# Side-chain variation in a minibinder against YtfE

The target was the iron-sulfur cluster repair protein YtfE from Gammaproteobacteria.

Target sequence: MTDTLIERTLSDLALSLPGSCALFHDYKLDFCCAGQRSLGEAASEQGLDARRIAEELQALPPVNEQTDWRLTSNDQLIDHILERYHKVHREQLPALIPLAERVEKTHAAHPQCPAGLTAHLKTIQEELEWHMCKEESVLFPWLRQGIPLSHVQGPIGVMRHEHDEHSQSLAVLADLTDDLTVPADGCNSWRRLYSGLEELRRDLMQHIHLENNLLFLGANHPA

Starting binder sequence: MLTEEEKRRNLLFARMFVRVRVKYRRIKGTLTEEKIEEDIEKYAKGFDVDIEDLRREAEKHMRE

This is the structural model for those sequences.
Amino acid sequence: MTDTLIERTLSDLALSLPGSCALFHDYKLDFCCAGQRSLGEAASEQGLDARRIAEELQALPPVNEQTDWRLTSNDQLIDHILERYHKVHREQLPALIPLAERVEKTHAAHPQCPAGLTAHLKTIQEELEWHMCKEESVLFPWLRQGIPLSHVQGPIGVMRHEHDEHSQSLAVLADLTDDLTVPADGCNSWRRLYSGLEELRRDLMQHIHLENNLLFLGANHPA
Amino acid sequence: MLTEEEKRRNLLFARMFVRVRVKYRRIKGTLTEEKIEEDIEKYAKGFDVDIEDLRREAEKHMRE
Repeated sequence: MTDTLIERTLSDLALSLPGSCALFHDYKLDFCCAGQRSLGEAASEQGLDARRIAEELQALPPVNEQTDWRLTSNDQLIDHILERYHKVHREQLPALIPLAERVEKTHAAHPQCPAGLTAHLKTIQEELEWHMCKEESVLFPWLRQGIPLSHVQGPIGVMRHEHDEHSQSLAVLADLTDDLTVPADGCNSWRRLYSGLEELRRDLMQHIHLENNLLFLGANHPA
Repeated sequence: MLTEEEKRRNLLFARMFVRVRVKYRRIKGTLTEEKIEEDIEKYAKGFDVDIEDLRREAEKHMRE
């Protein structure tokens, strides 16, 4: 049983075990862009104990109220992505950027100041908005029409590459903030900022995961 | 190896991406020939299409 989980891919586990995404996030396992690696391969590459992770996966409580997106149509999945992720990202970044400005200015002399974070968030905002516009205006309408995935591999490849860039931007975010670690003497604005950035990071990873590992693969989407 | 149908669809999508990018840059006030040329180079490589086709598409929409 534990050996069976170790051989499953991160993407498959993330789709089938609802609490697994939070666990993978805590272990820094990339289920969204590198999810085709097995749990065993990913854990080994990071020096992690795959058996311990598999045991924690087995101990996850059942979740009865979470949608199994593998059983939904493209329309339902796209509607969810638009409402839960695209719309939410457009709300998250305008709220976080002024907080980042305040923290950077107020704590400019602090040795743990996230210098450069505001500029980085503005770059994320611009690149993510552009990415979402292409999906909303071009790719998603074609996928709703039921056009075979074999006919849209070009734009899917471009979107996957942009997802890799977004994942890299989250890595830069982590570097700038010492993995979102608030200093012991951090103020409330600093704590609010990093809490909101953690939410953004988890939401963006989940957003990319659903696109890369379900919508763009087309498997398990009943008509 | 892409079929002729796949090549045609890639060009269609690349042109649509250029159109959306020009519209976006216009709304944001960042539309310049230099920035669009950079975008076009990225899309020509990503879609494996002739950059001249994308340059013509961009020129058409930059006048709008």

Nothing was measured experimentally; all structures and effects on binding were computed by a model.

## Helix 2 and the aromatic contacts

In the first step, the predicted effect of K42->N on binding was detrimental. In the starting design, which served as the initial baseline, K42 on binder helix 2 formed a salt bridge with target E165. Asparagine is shorter and uncharged, so loss of that pairing was a plausible cause, although the variant could not be placed reliably on the target. K42 was retained.

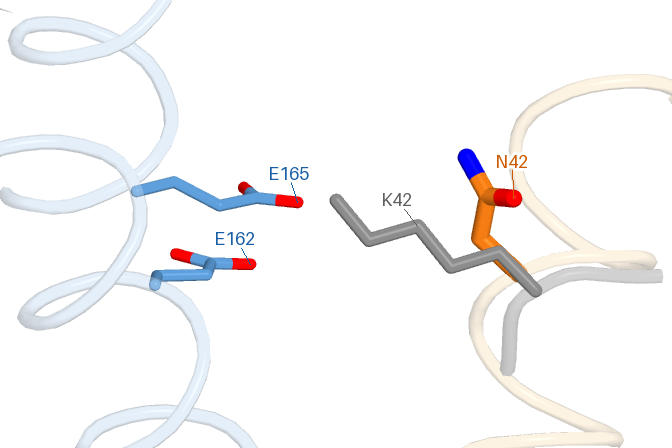
The K42->N site, with the old side chain in gray, the new one in orange and target E162 and E165 in blue. Each close-up shows one of several predicted models, with close polar atoms joined by dashes; the discussion ignores those that don't recur across predictions.

F47->W, applied to the same helix, yielded a binder predicted to hold the target more loosely. F47 lay against target G154, P155 and V158, where the absence of a glycine side chain can let a flat ring approach the helix closely. The larger indole may have fitted this surface poorly, but its position was too uncertain to confirm a clash. The mutation was dropped.

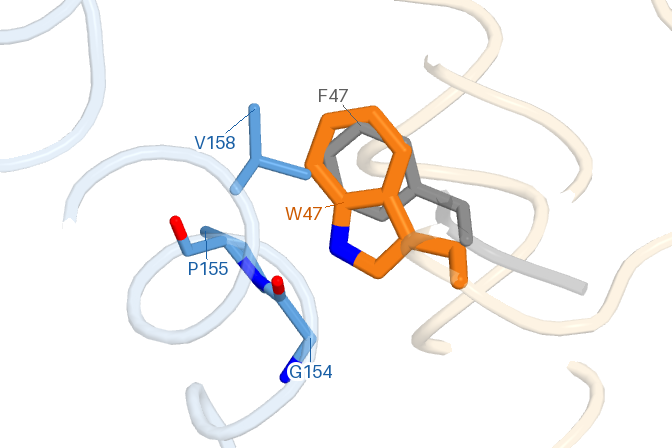
Binder mutation F47->W beside target G154, P155 and V158.

With F13->L, on binder helix 1, modelled affinity diminished relative to the baseline. F13 sat among the hydrophobic target residues V138, W142, V152 and P155. Leucine preserves the nonpolar character but lacks the broad aromatic face, and probably filled the site less completely. No dependable bound structure was available to check this, and phenylalanine stayed.

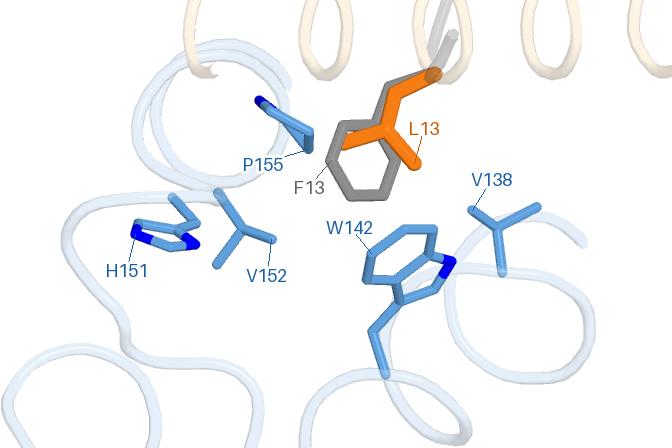
Binder mutation F13->L among target V138, W142, H151, V152 and P155.

## Helix 1 on either side of the hydrophobic core

The R9->E variant was predicted to gain a great deal of affinity for the target. Binder R9 had rested against target H151 and formed a hydrogen bond with it, and glutamate did the same, so the contacts alone did not explain the gain. One possibility was that removing a positive charge from an arginine-rich helix improved the electrostatics near the histidine. The variant became the baseline.

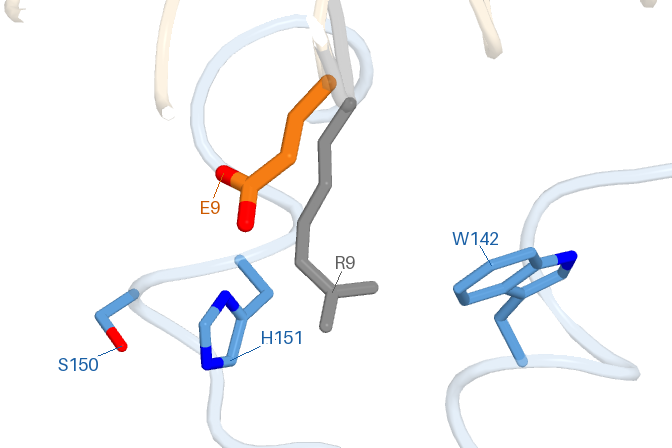
Binder mutation R9->E near target W142, S150 and H151.

Y24->I led to a large predicted loss of affinity. In the baseline, Y24 lay toward the far end of helix 1, across target E129, W130 and C133. Isoleucine is shorter and branches close to the backbone, so it may have been unable to cover the surface reached by the ring. The variant's binding geometry remained unresolved, and Y24 was kept.

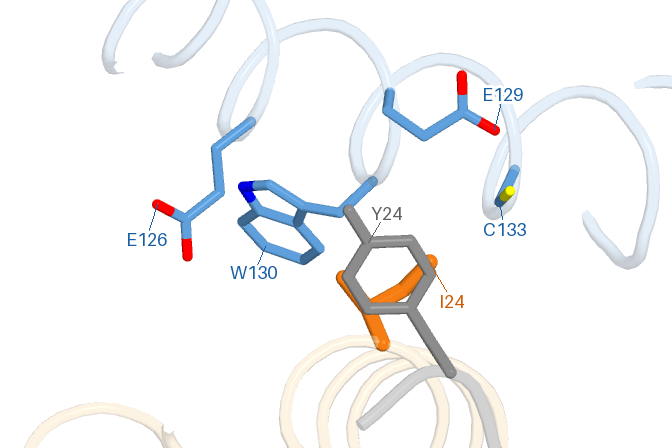
Binder mutation Y24->I opposite target E126, E129, W130 and C133.

The computed effect of N10->Y on binding was strongly detrimental. N10, on helix 1, only grazed target G154, and so slight a contact did not readily account for the loss. A bulky ring might have crowded the target backbone there, though the model gave no trustworthy arrangement for the mutant complex. The baseline was unchanged.

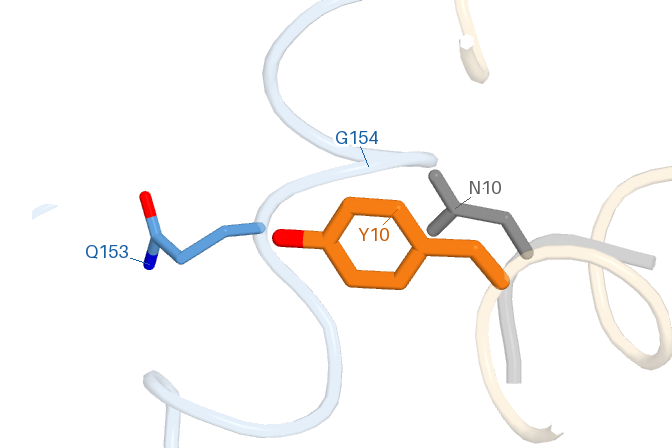
Binder mutation N10->Y beside target Q153 and G154.

Introducing N10->K at the same position yielded a much looser binder in the prediction. Again, what replaced the light contact with target G154 could not be established. Since an aromatic and a flexible, charged residue both fared badly, the simplest inference was that this position had little room for side chains longer than asparagine. N10 remained.

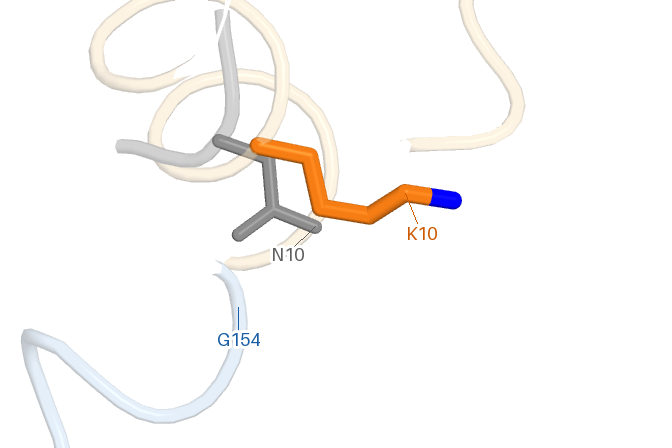
Binder mutation N10->K beside target G154.

## The rim around target H151

With E9->Y, predicted affinity improved over the baseline. Tyrosine gave up the glutamate's hydrogen bond to target H151 but stayed against that residue, while also reaching target W142 and the loop residue I147. Elsewhere, binder E5 acquired a hydrogen bond to H151, and binder F17 came into contact with target P155. The gain may thus have reflected broader nonpolar coverage, with E5 taking over the polar role. Both residues that outperformed arginine here also lacked its positive charge. Y9 was carried forward.

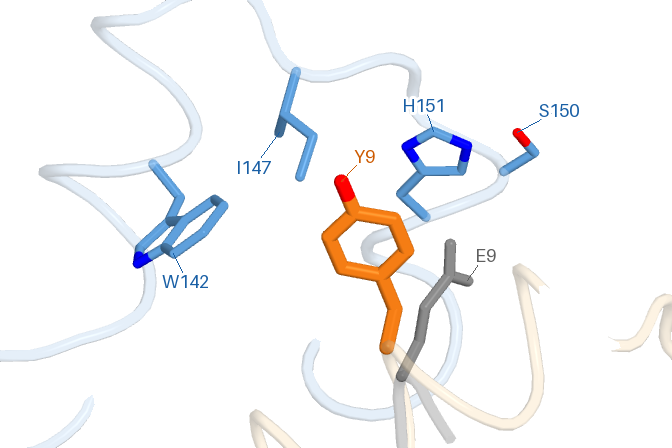
Binder mutation E9->Y with target W142, I147, S150 and H151.

The E5->K variant was predicted to lose considerable affinity. Lysine, near the start of helix 1, still touched target H151, but the hydrogen bond made by E5 disappeared, as did the contact between binder F17 and target P155. Lysine cannot accept a hydrogen bond as a carboxylate does, and the charge reversal may have added to the penalty. The mutation was not adopted.

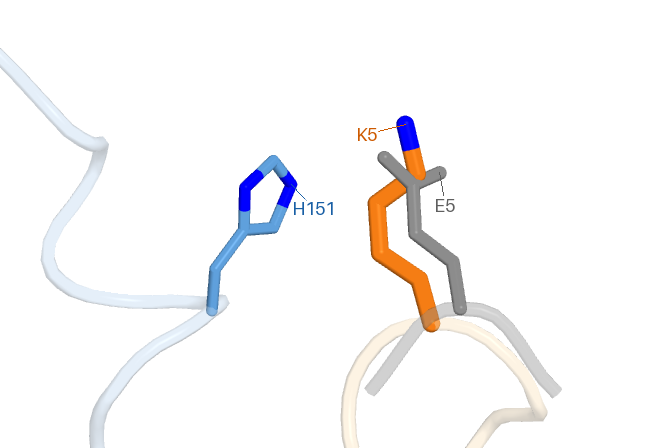
Binder mutation E5->K next to target H151.

E5->D resulted in a loss of computed affinity. Aspartate likewise stayed against target H151 without a hydrogen bond, and binder F17 again parted from target P155, although binder F13 gained a contact with target L139. Because the charge was preserved, the result suggested that glutamate's extra methylene was needed to position the carboxylate. The retained charge might explain why the loss was milder than with lysine. E5 was kept.

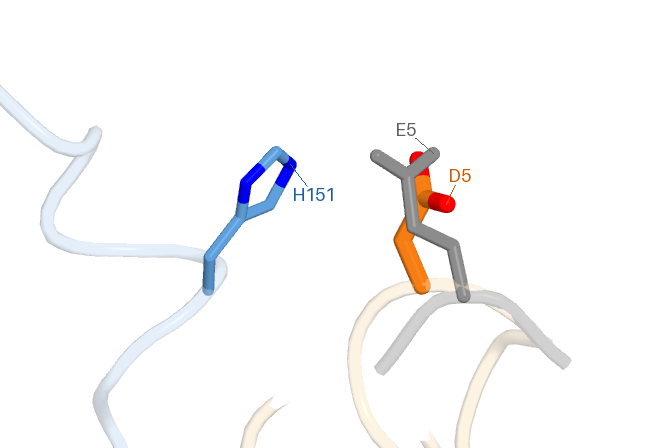
Binder mutation E5->D next to target H151.

## The surfaces around target V158 and W130

The modelled effect of F47->Y on binding was markedly detrimental. On helix 2, tyrosine kept the contacts with target P155 and V158 but lost that with G154. Binder E5 also lost its hydrogen bond to target H151, and binder F17 separated from P155 and V158. New contacts from binder E6 to H151 and from binder Y9 to target V152 evidently did not compensate. The added hydroxyl may have shifted the binder across the interface, which, together with the tryptophan result, implied a site sized for phenylalanine. F47 stayed.

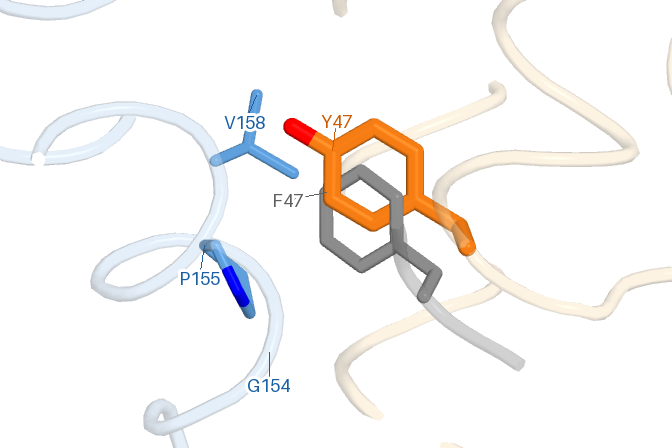
Binder mutation F47->Y beside target G154, P155 and V158.

Y24->W, applied to the baseline, yielded a binder predicted to be tighter. Tryptophan met the same target residues as tyrosine, namely E129, W130 and C133, while binder Y9 lost its contact with target W142. No new partner explained the improvement, but the indole may have covered the same patch more fully. A preference for a broad aromatic surface would also fit the poor result with isoleucine. W24 entered the baseline.

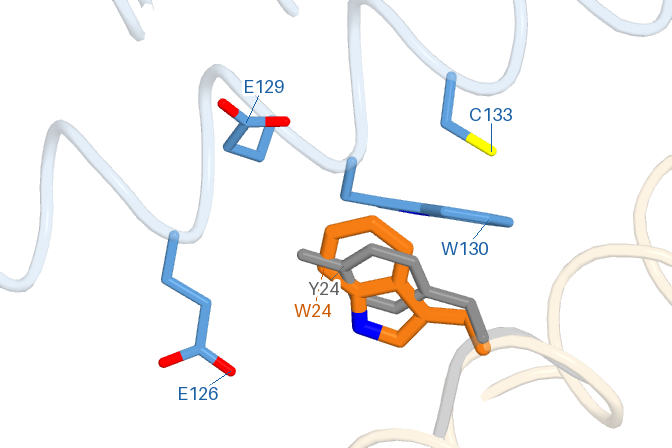
Binder mutation Y24->W opposite target E126, E129, W130 and C133.

After G46->A, expected affinity improved over the baseline. G46, on helix 2, had made no persistent contact with the target, whereas alanine just brushed target V158. That contact seemed too light to be the whole explanation. Alanine favors helical structure much more than glycine does, and may have steadied the segment carrying binder Y43 and F47. The mutation was retained.

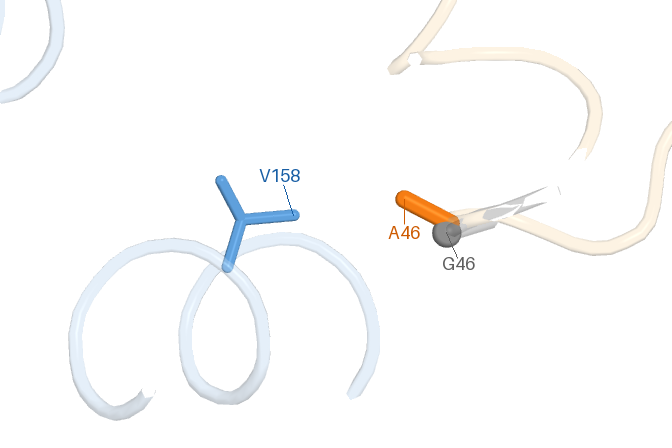
Binder mutation G46->A near target V158.

The V20->L variant gained affinity in the prediction. V20, on helix 1, had contacted target W130 and S137, and leucine kept these partners while extending to C133 and K134. The longer side chain probably filled space along the target helix, including that beside the aliphatic part of K134. Leucine's greater helical propensity may also have helped. This variant became the baseline.

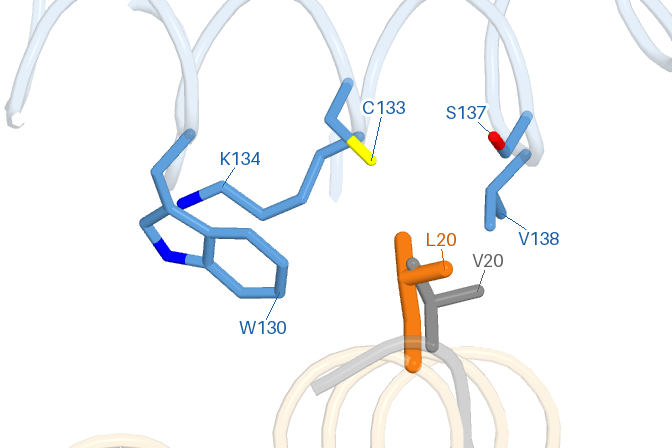
Binder mutation V20->L against target W130, C133, K134, S137 and V138.

## The edge at target S150

E6->L left predicted affinity about level with the baseline. E6, early in helix 1, had only skimmed target S150 and H151, and leucine settled more fully against both. Closer nonpolar contact with these polar residues apparently offered little net benefit, and the mutation was not carried forward.

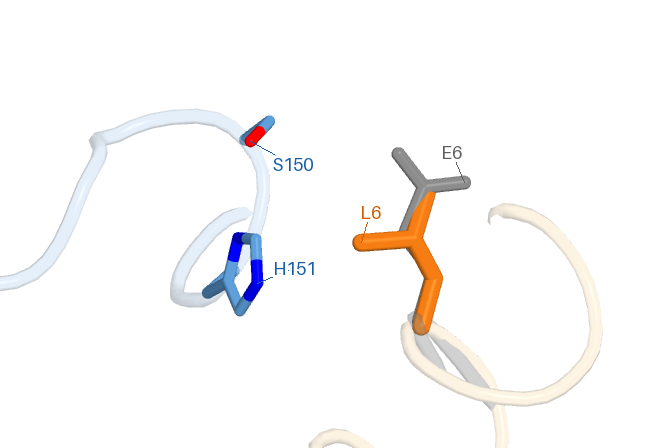
Binder mutation E6->L beside target S150 and H151.

## The interface as a whole

The best design combined R9->Y, reached by way of glutamate, with V20->L, Y24->W and G46->A. It was predicted to bind far better than the starting design, and its interface was modelled with confidence.

Final binder sequence: MLTEEEKRYNLLFARMFVRLRVKWRRIKGTLTEEKIEEDIEKYAKAFDVDIEDLRREAEKHMRE

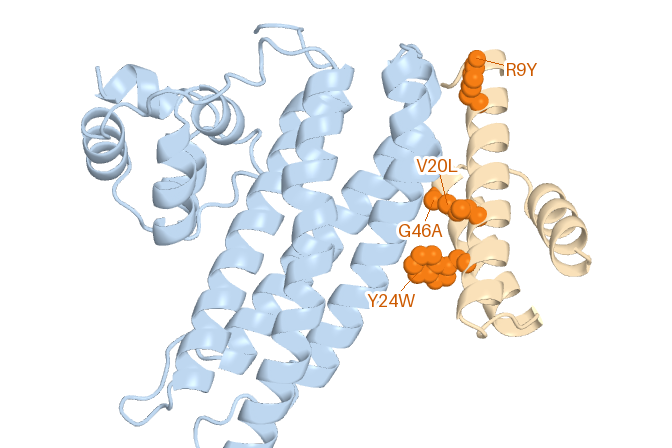
The final complex, with the target in pale blue, the binder in pale orange and the side chains that differ from the start as orange spheres.

The predictions favored a largely hydrophobic face on binder helix 1. At its center, F13 lay against target V138, W142, I147, V152 and P155, and F17 against target K134, V138, P155, V158 and M159. Binder L12 and M16 added contacts with target W142 and V138, respectively. Of these binder positions only 13 was varied, and there the ring was preferred to leucine.

Around target W130, the predictions favored leucine over valine at binder position 20 and a large aromatic residue, preferably tryptophan, at 24. Binder R21 also touched W130 and Y43 formed a hydrogen bond with it, though neither was tested. Near target H151, the preferred binder residues were tyrosine at 9 and glutamate at 5, whose length appeared to matter for hydrogen bonding. On helix 2, the model preferred phenylalanine at 47, over target G154, P155 and V158, with alanine beside it at 46. Lysine was better than asparagine at 42, although its salt bridge was not among the final contacts.

The changes to avoid, according to the predictions, were aliphatic replacements for the rings at binder positions 13 and 24, larger rings at 47, longer side chains at 10, and a shorter or positively charged residue at 5. Added hydrophobic bulk was favored where it could lie along the target helix bearing W130, but brought no clear benefit at the polar edge by target S150.